Shaping a minibinder against a Lactobacillales flavodoxin family protein

The starting design is a 65-residue, three-helix minibinder set against a flavodoxin family protein from Lactobacillales. Nothing here has been made or tested, so all structures and outcomes are computed.

Target sequence: MKNTVVNASKNKQGTTTRLAAQILKDLDHQTIHLIDHHVDQLGQRSEQDEFFKIMKKVDHPDILVIGTPVYWSGMTGYLKTFIDRLTDTMDEHLDSTEAPFNGTKLVLIVQGTAPQDAIPGIETVIKHICQRFFMDYQGLVTTPIEAWKMNEKLSK

Starting binder: SKNYTREELMEMAEQLQAELAEAIARARLQAAAEGDPEDYDGEPVVSPEMERYFEQLDAVFEQLA

Co-folded model of the target and the binder:
Amino acid sequence: MKNTVVNASKNKQGTTTRLAAQILKDLDHQTIHLIDHHVDQLGQRSEQDEFFKIMKKVDHPDILVIGTPVYWSGMTGYLKTFIDRLTDTMDEHLDSTEAPFNGTKLVLIVQGTAPQDAIPGIETVIKHICQRFFMDYQGLVTTPIEAWKMNEKLSK
Amino acid sequence: SKNYTREELMEMAEQLQAELAEAIARARLQAAAEGDPEDYDGEPVVSPEMERYFEQLDAVFEQLA
Repeated sequence: MKNTVVNASKNKQGTTTRLAAQILKDLDHQTIHLIDHHVDQLGQRSEQDEFFKIMKKVDHPDILVIGTPVYWSGMTGYLKTFIDRLTDTMDEHLDSTEAPFNGTKLVLIVQGTAPQDAIPGIETVIKHICQRFFMDYQGLVTTPIEAWKMNEKLSK
Repeated sequence: SKNYTREELMEMAEQLQAELAEAIARARLQAAAEGDPEDYDGEPVVSPEMERYFEQLDAVFEQLA
């Protein structure tokens, strides 16, 4: 089973990645830290762009965990830029077999001092991605207990 | 190595989670005082204190499994 964490925090050892480890406990996985990669904004792709290299590493995961801290009532710019670039994978309403996340189970982690004001907007974006890429949204995790419950759900 | 009921284990997990939330708050304040504002509003780096709470939670979850 191939499982991937996309960490959208600048902190590689923050609470986001710690919760991701609990969600995927005893499940093999890789972690991609967006801070390590140069991802150009939509429409501004350069020779230094790594978006498609990231997508190759992700390569149709069984479980995708996306973790973001809250800044200014939203997800990080790292994450939003990555999400906008998913537009470059879309060719004329591709069927589910050509979608990069076809059949993928998605778990969202949101972390912040007072994350509740940001959650509705972040979840709206994530659910829309799940609809467009034929993913199965598993839910939101903000606490260790929620992460543990998610792990039990995913380990069945 | 005492055996706990499932209800006792959940109560322990809830208490540890509350203590972790306090440790996270302390880590944010410490980061701000040390001139690292990047961790103030988002998420902190996991401190040794926070990791101890995460590890204790993991142990409780192992017993719930």

The binder's first and third helices rest against target Pro144, Ile145 and Trp148, and the third also forms salt bridges with target Arg18 and Lys25. Its second helix and the following loop reach toward target Tyr71 and the stretch from Ser9 to Thr16. Each step mutates the best binder so far, called the parent.

Q: How should F61Y/G42I rank against the parent in binding?

A: Below it, by prediction. In the third helix, Tyr61 trades phenylalanine's packing against target Pro144 and Ile145 for hydrogen bonds to their backbone. Ile42 adds bulk to the second helix without gaining a firm contact, so either mutation could be responsible.

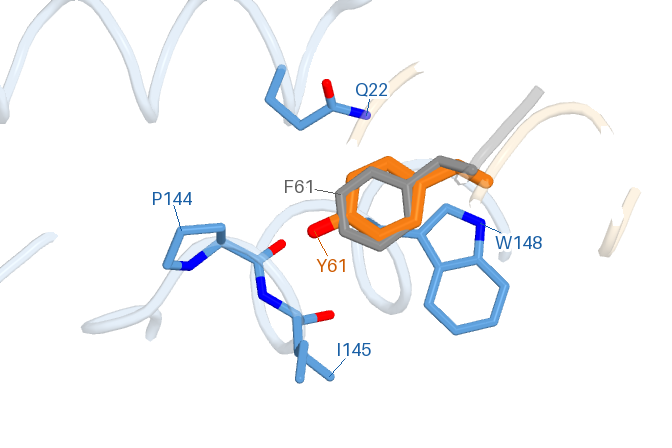
F61Y beside target Gln22, Pro144, Ile145 and Trp148, with the old side chain gray, the new one orange and target residues blue. Each close-up shows one of several predicted models, with close polar atoms joined by dashes; some don't hold up in repeat predictions, and the text doesn't count them.

Q: Does E14I/L20N compromise binding?

A: Yes, severely in the model, which finds no reliable placement for the binder. In the parent's first helix, Glu14 touches target Ile145 and Leu20 touches target Pro144. Polar asparagine may suit that proline poorly, but no contacts are available to check this.

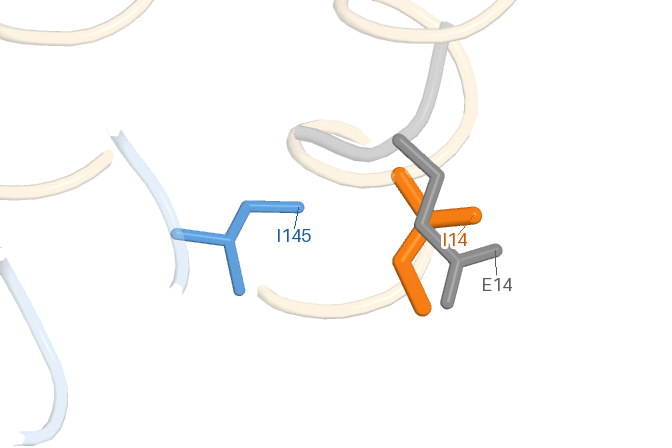
E14I with target Ile145.

Q: Does P44H/V46Q do anything to binding?

A: Yes, it is predicted to weaken it. The original loop residues make backbone hydrogen bonds with target Thr15 and Gln13, and both replacements lose them. Compact proline and valine probably help shape the loop for this pairing.

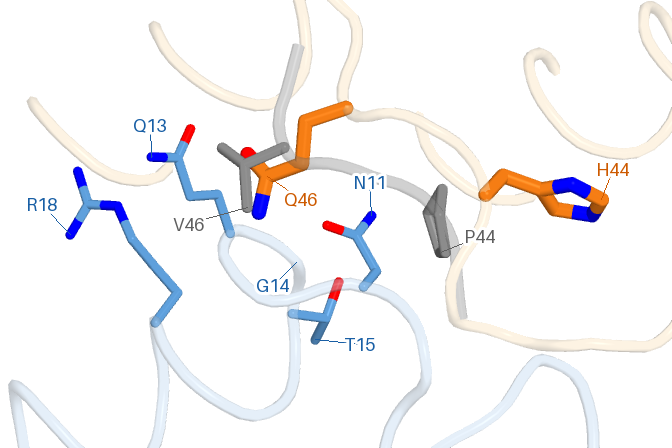
P44H/V46Q near target Asn11, Gln13, Gly14, Thr15 and Arg18.

Q: Does Y53V/E55R hold the target more tightly?

A: Seemingly not; its predicted grip stays similar. In the third helix, position 53 has no lasting target contact either way, and position 55 only grazes target Arg18, which may explain why reversing its charge is tolerated. The parent stays.

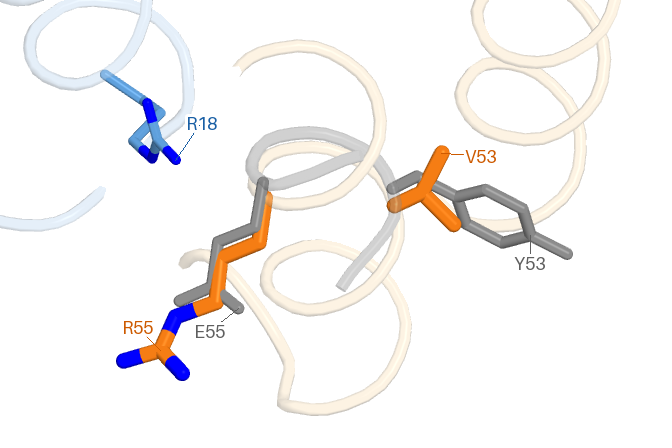
Y53V/E55R with target Arg18.

Q: Where does F54D/D58S rank?

A: Below the parent in predicted binding. Asp54 takes over the salt bridge to target Arg18 that position 58 loses, but gives up phenylalanine's packing against that arginine and target Pro144. Moving the charge apparently does not make up for the missing ring.

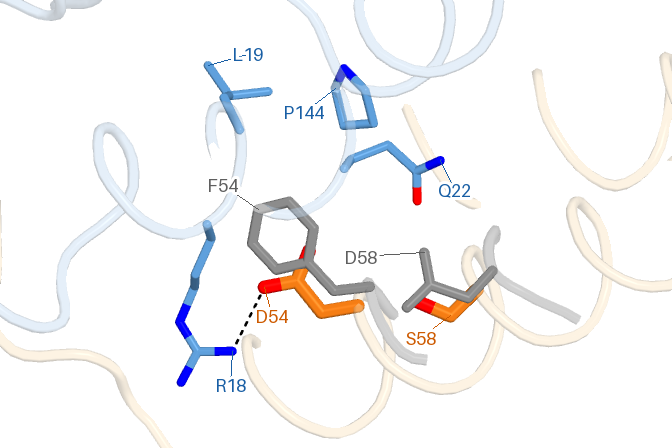
F54D/D58S near target Arg18, Leu19, Gln22 and Pro144.

Q: Is binding compromised by V45T/F61K?

A: Yes, according to the model. Thr45 in the loop swaps packing for a hydrogen bond to target Asn11. Lys61 still touches target Trp148 and reaches Asn151 and Glu152, but leaves Pro144 and Ile145. As with tyrosine there, polar bonds seem a poor substitute for nonpolar contact.

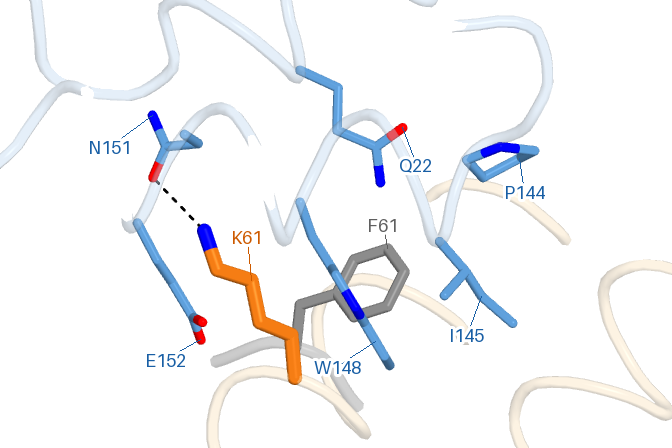
F61K among target Gln22, Pro144, Ile145, Trp148, Asn151 and Glu152.

Q: Does E14Y/E51D affect binding at all?

A: Not really; it is predicted to be neutral, and the parent stays. Tyr14 leans on target Ile145 as glutamate does. The shorter Asp51, in the third helix, loses its salt bridge to target Arg18, suggesting that this bridge is dispensable.

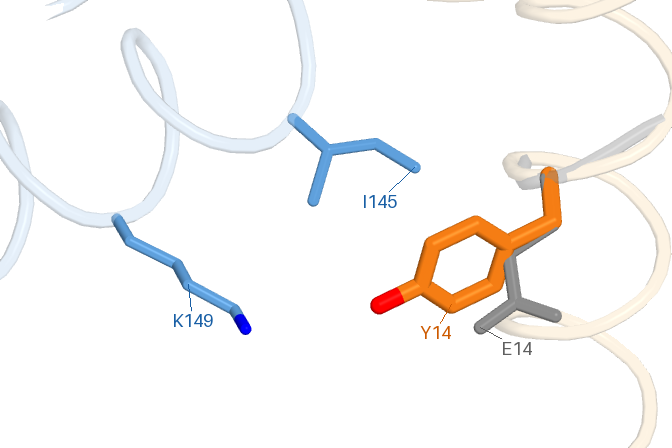
E14Y beside target Ile145 and Lys149.

Q: Does Q17R/E55Q grip more tightly?

A: Seemingly not; the modelled grip loosens. Arg17 in the first helix still lies against target Thr143, Pro144 and Ile145, but lacks glutamine's hydrogen bond to the Ile145 backbone. That is the likelier cause, since position 55 remains marginal.

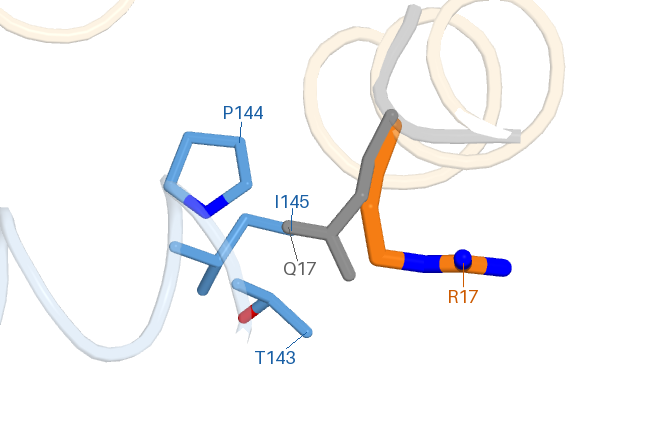
Q17R against target Thr143, Pro144 and Ile145.

Q: How does L20E/R28E compare with the parent?

A: It is predicted to fall far below. Glu20 largely loses leucine's contact with target Pro144. Further along the first helix, Glu28 lacks arginine's hydrogen bonds to target Thr113 and the Gly112 backbone. Both losses could matter, and some contacts of binder Glu38 and Glu43 go too.

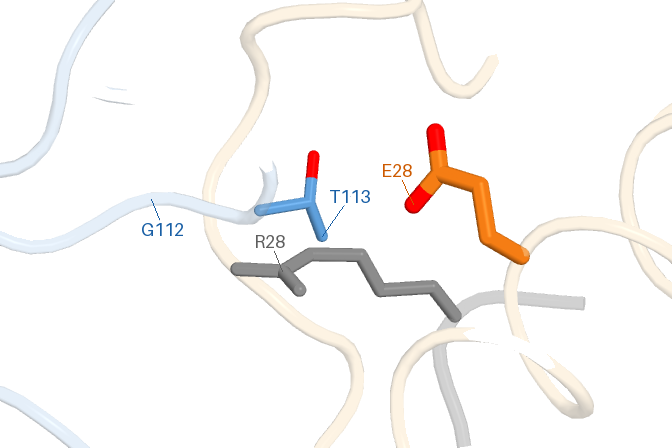
R28E near target Gly112 and Thr113.

Q: Does E14Y/D41L harm binding?

A: No, it is predicted to strengthen it, and this variant becomes the parent. Asp41 in the second helix only skims the target, whereas Leu41 settles against target Tyr71 and makes a backbone hydrogen bond with Thr113. Tyr14 adds no new partner, so a nonpolar side chain meeting the target's ring is the likelier explanation.

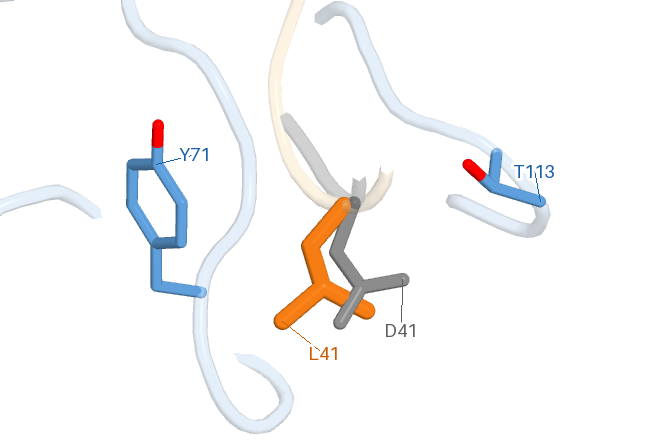
D41L beside target Tyr71 and Thr113.

Q: Does Y14E/D58E do anything to binding?

A: Not really, by prediction, so the parent keeps Tyr14 and Asp58. Glu14 still touches target Ile145, and Glu58 preserves the salt bridge to target Arg18. This supports position 41 as the source of the previous gain.

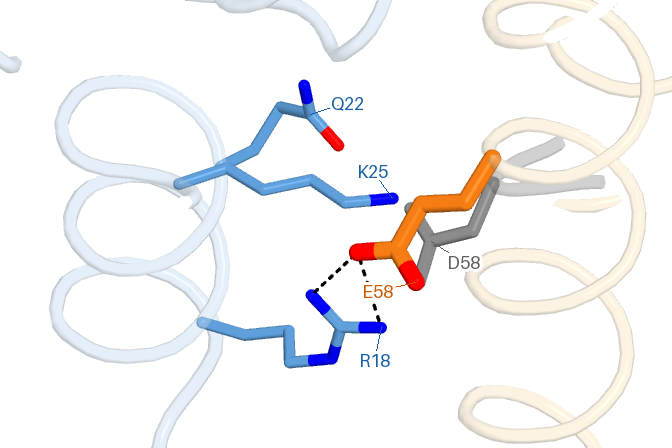
D58E near target Arg18, Gln22 and Lys25.

Q: Does R28M/F54L hold on more tightly?

A: Seemingly not; its computed hold weakens. Met28 touches target Thr113 but cannot supply arginine's hydrogen bonds. Leu54 stays against target Arg18 but no longer reaches Pro144, so retaining a greasy side chain may not be enough.

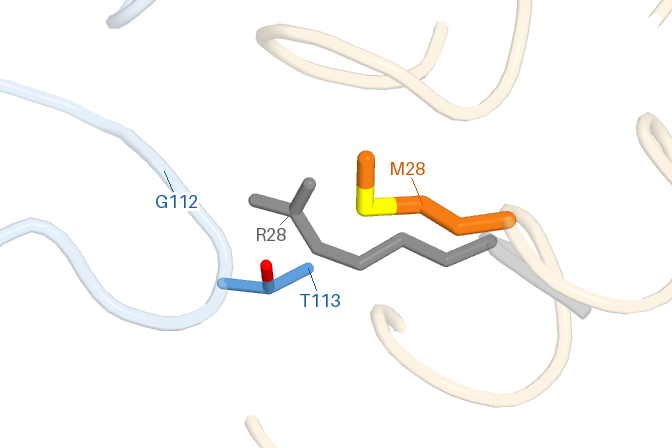
R28M near target Gly112 and Thr113.

Q: How should E43P/D58E be ranked?

A: Far below the parent in predicted binding. Glu43 in the loop hydrogen-bonds to target Ser9, Asn11, Thr15 and Thr16. Proline, with neither a carboxylate nor a backbone NH, keeps none of this, and Glu58 also loses touch with the target. Since D58E is tolerated in an earlier step, E43P is the probable cause.

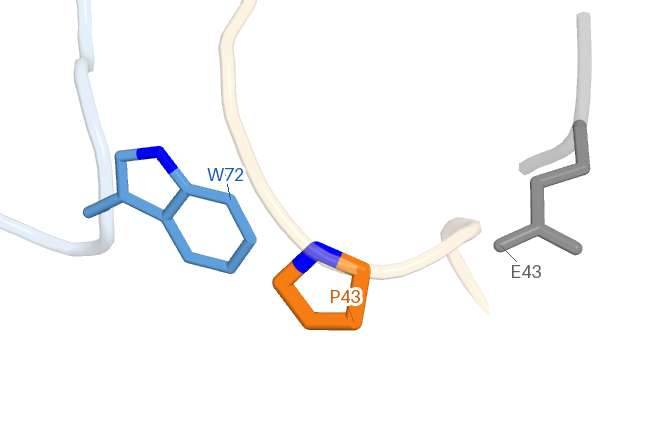
E43P with target Trp72, the old binder laid onto the new pose.

Q: Does I24L/L41Q compromise binding?

A: Yes, the model says it does. Leu24 in the first helix loses isoleucine's contact with target Thr15. Gln41 gives up both target Tyr71 and the backbone bond to Thr113, resembling the original polar aspartate.

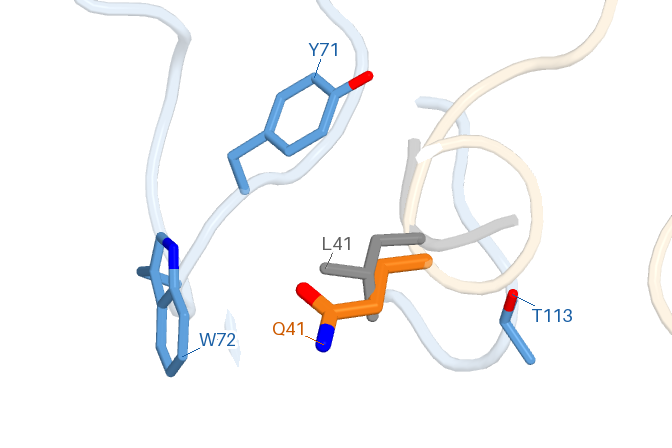
L41Q near target Tyr71, Trp72 and Thr113.

Q: Does L41F/D58E change binding?

A: Not appreciably in the model, and the parent stays. Phe41 keeps leucine's contacts with target Tyr71 and Thr113, while Glu58 still pairs with target Arg18. Both mutations preserve the local chemistry.

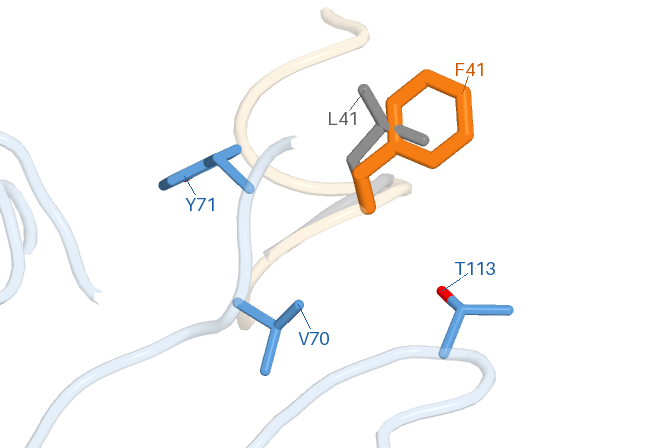
L41F beside target Val70, Tyr71 and Thr113.

Q: Does V46Y/F54E grip more tightly?

A: Seemingly not; the predicted grip loosens. Bulky Tyr46 touches target Arg18 but loses Gly14, Thr15 and the backbone bond to Gln13. Glu54 gains a salt bridge to that arginine while leaving target Pro144, much as aspartate does.

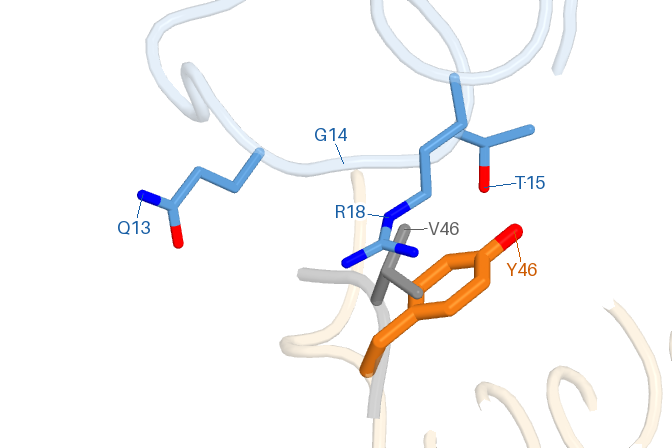
V46Y near target Gln13, Gly14, Thr15 and Arg18.

Q: Where does E51K/L57F stand against the parent?

A: Below it, by prediction. Lys51 loses the salt bridge to target Arg18 and may be repelled by it, unlike the tolerated aspartate. Phe57 keeps leucine's contact with target Pro144, but binder Phe54 loses its own, possibly through crowding in the third helix.

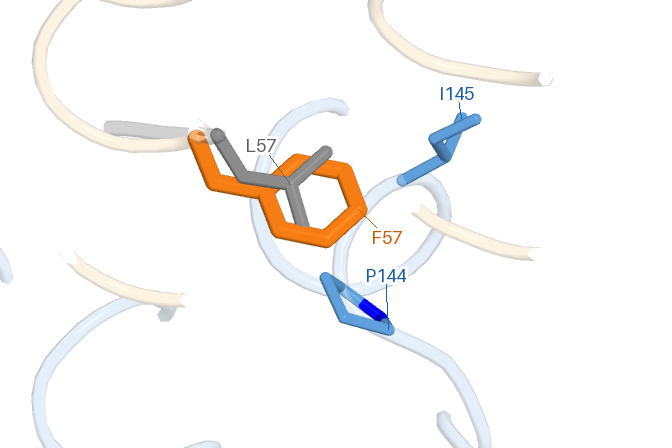
L57F near target Pro144 and Ile145.

Q: Is binding compromised by A13V/L20V?

A: Yes, in the model. Val20, shorter than leucine, scarcely reaches target Pro144. Val13 in the first helix still touches target Ile145, but binder Phe61 no longer does, perhaps displaced by the added bulk.

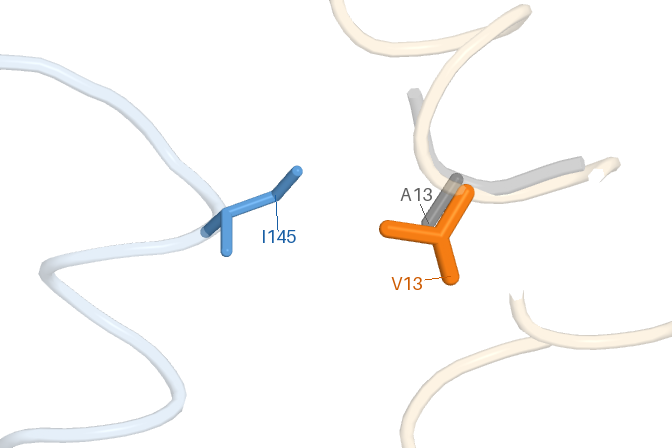
A13V against target Ile145.

Q: Does D36N/L41W do anything to binding?

A: Yes, it is predicted to strengthen it, and both mutations are kept. Trp41 retains the contacts with target Tyr71 and Thr113, and binder Glu38 regains a salt bridge to target Lys10. Loop position 36 has no lasting target contact before or after. The broader ring may cover the tyrosine better, but the contacts cannot apportion the credit.

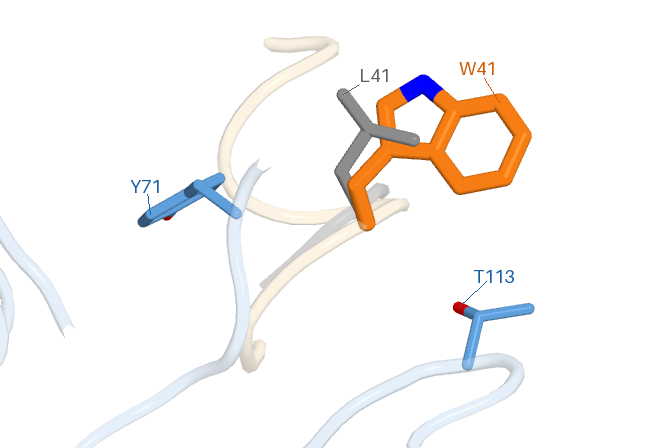
L41W beside target Tyr71 and Thr113.

That last variant is the best overall. It carries E14Y/D36N/D41W relative to the start and is predicted to bind far better, with a confidently modelled interface.

Final binder: SKNYTREELMEMAYQLQAELAEAIARARLQAAAEGNPEDYWGEPVVSPEMERYFEQLDAVFEQLA

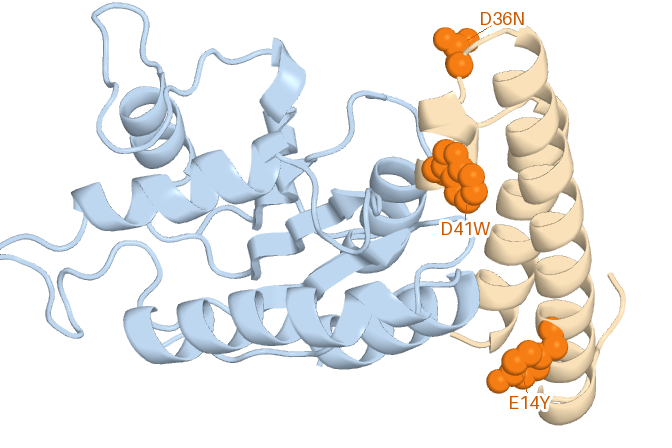
The final complex, with the target pale blue, the binder pale orange and side chains differing from the start as orange spheres.

Since mutations come in pairs, preferences at single positions are inferences. The predictions favor a sizeable nonpolar residue at binder position 41 against target Tyr71, with tryptophan in the best design. They favor keeping binder Leu20, Phe54, Leu57 and Phe61 around target Pro144, with small Ala13 beside target Ile145.

The favored polar anchors are binder Glu43 at the target's Ser9 to Thr16 stretch, Arg28 at target Gly112 and Thr113, and Gln17 at the target's Ile145 backbone. Compact Pro44 and Val46 suit the binder's loop, and acidic residues at 51 and 58 suit target Arg18. The predictions argue against proline at binder position 43, polar residues at 41, and trading nonpolar contact with target Pro144 for extra hydrogen bonds or salt bridges.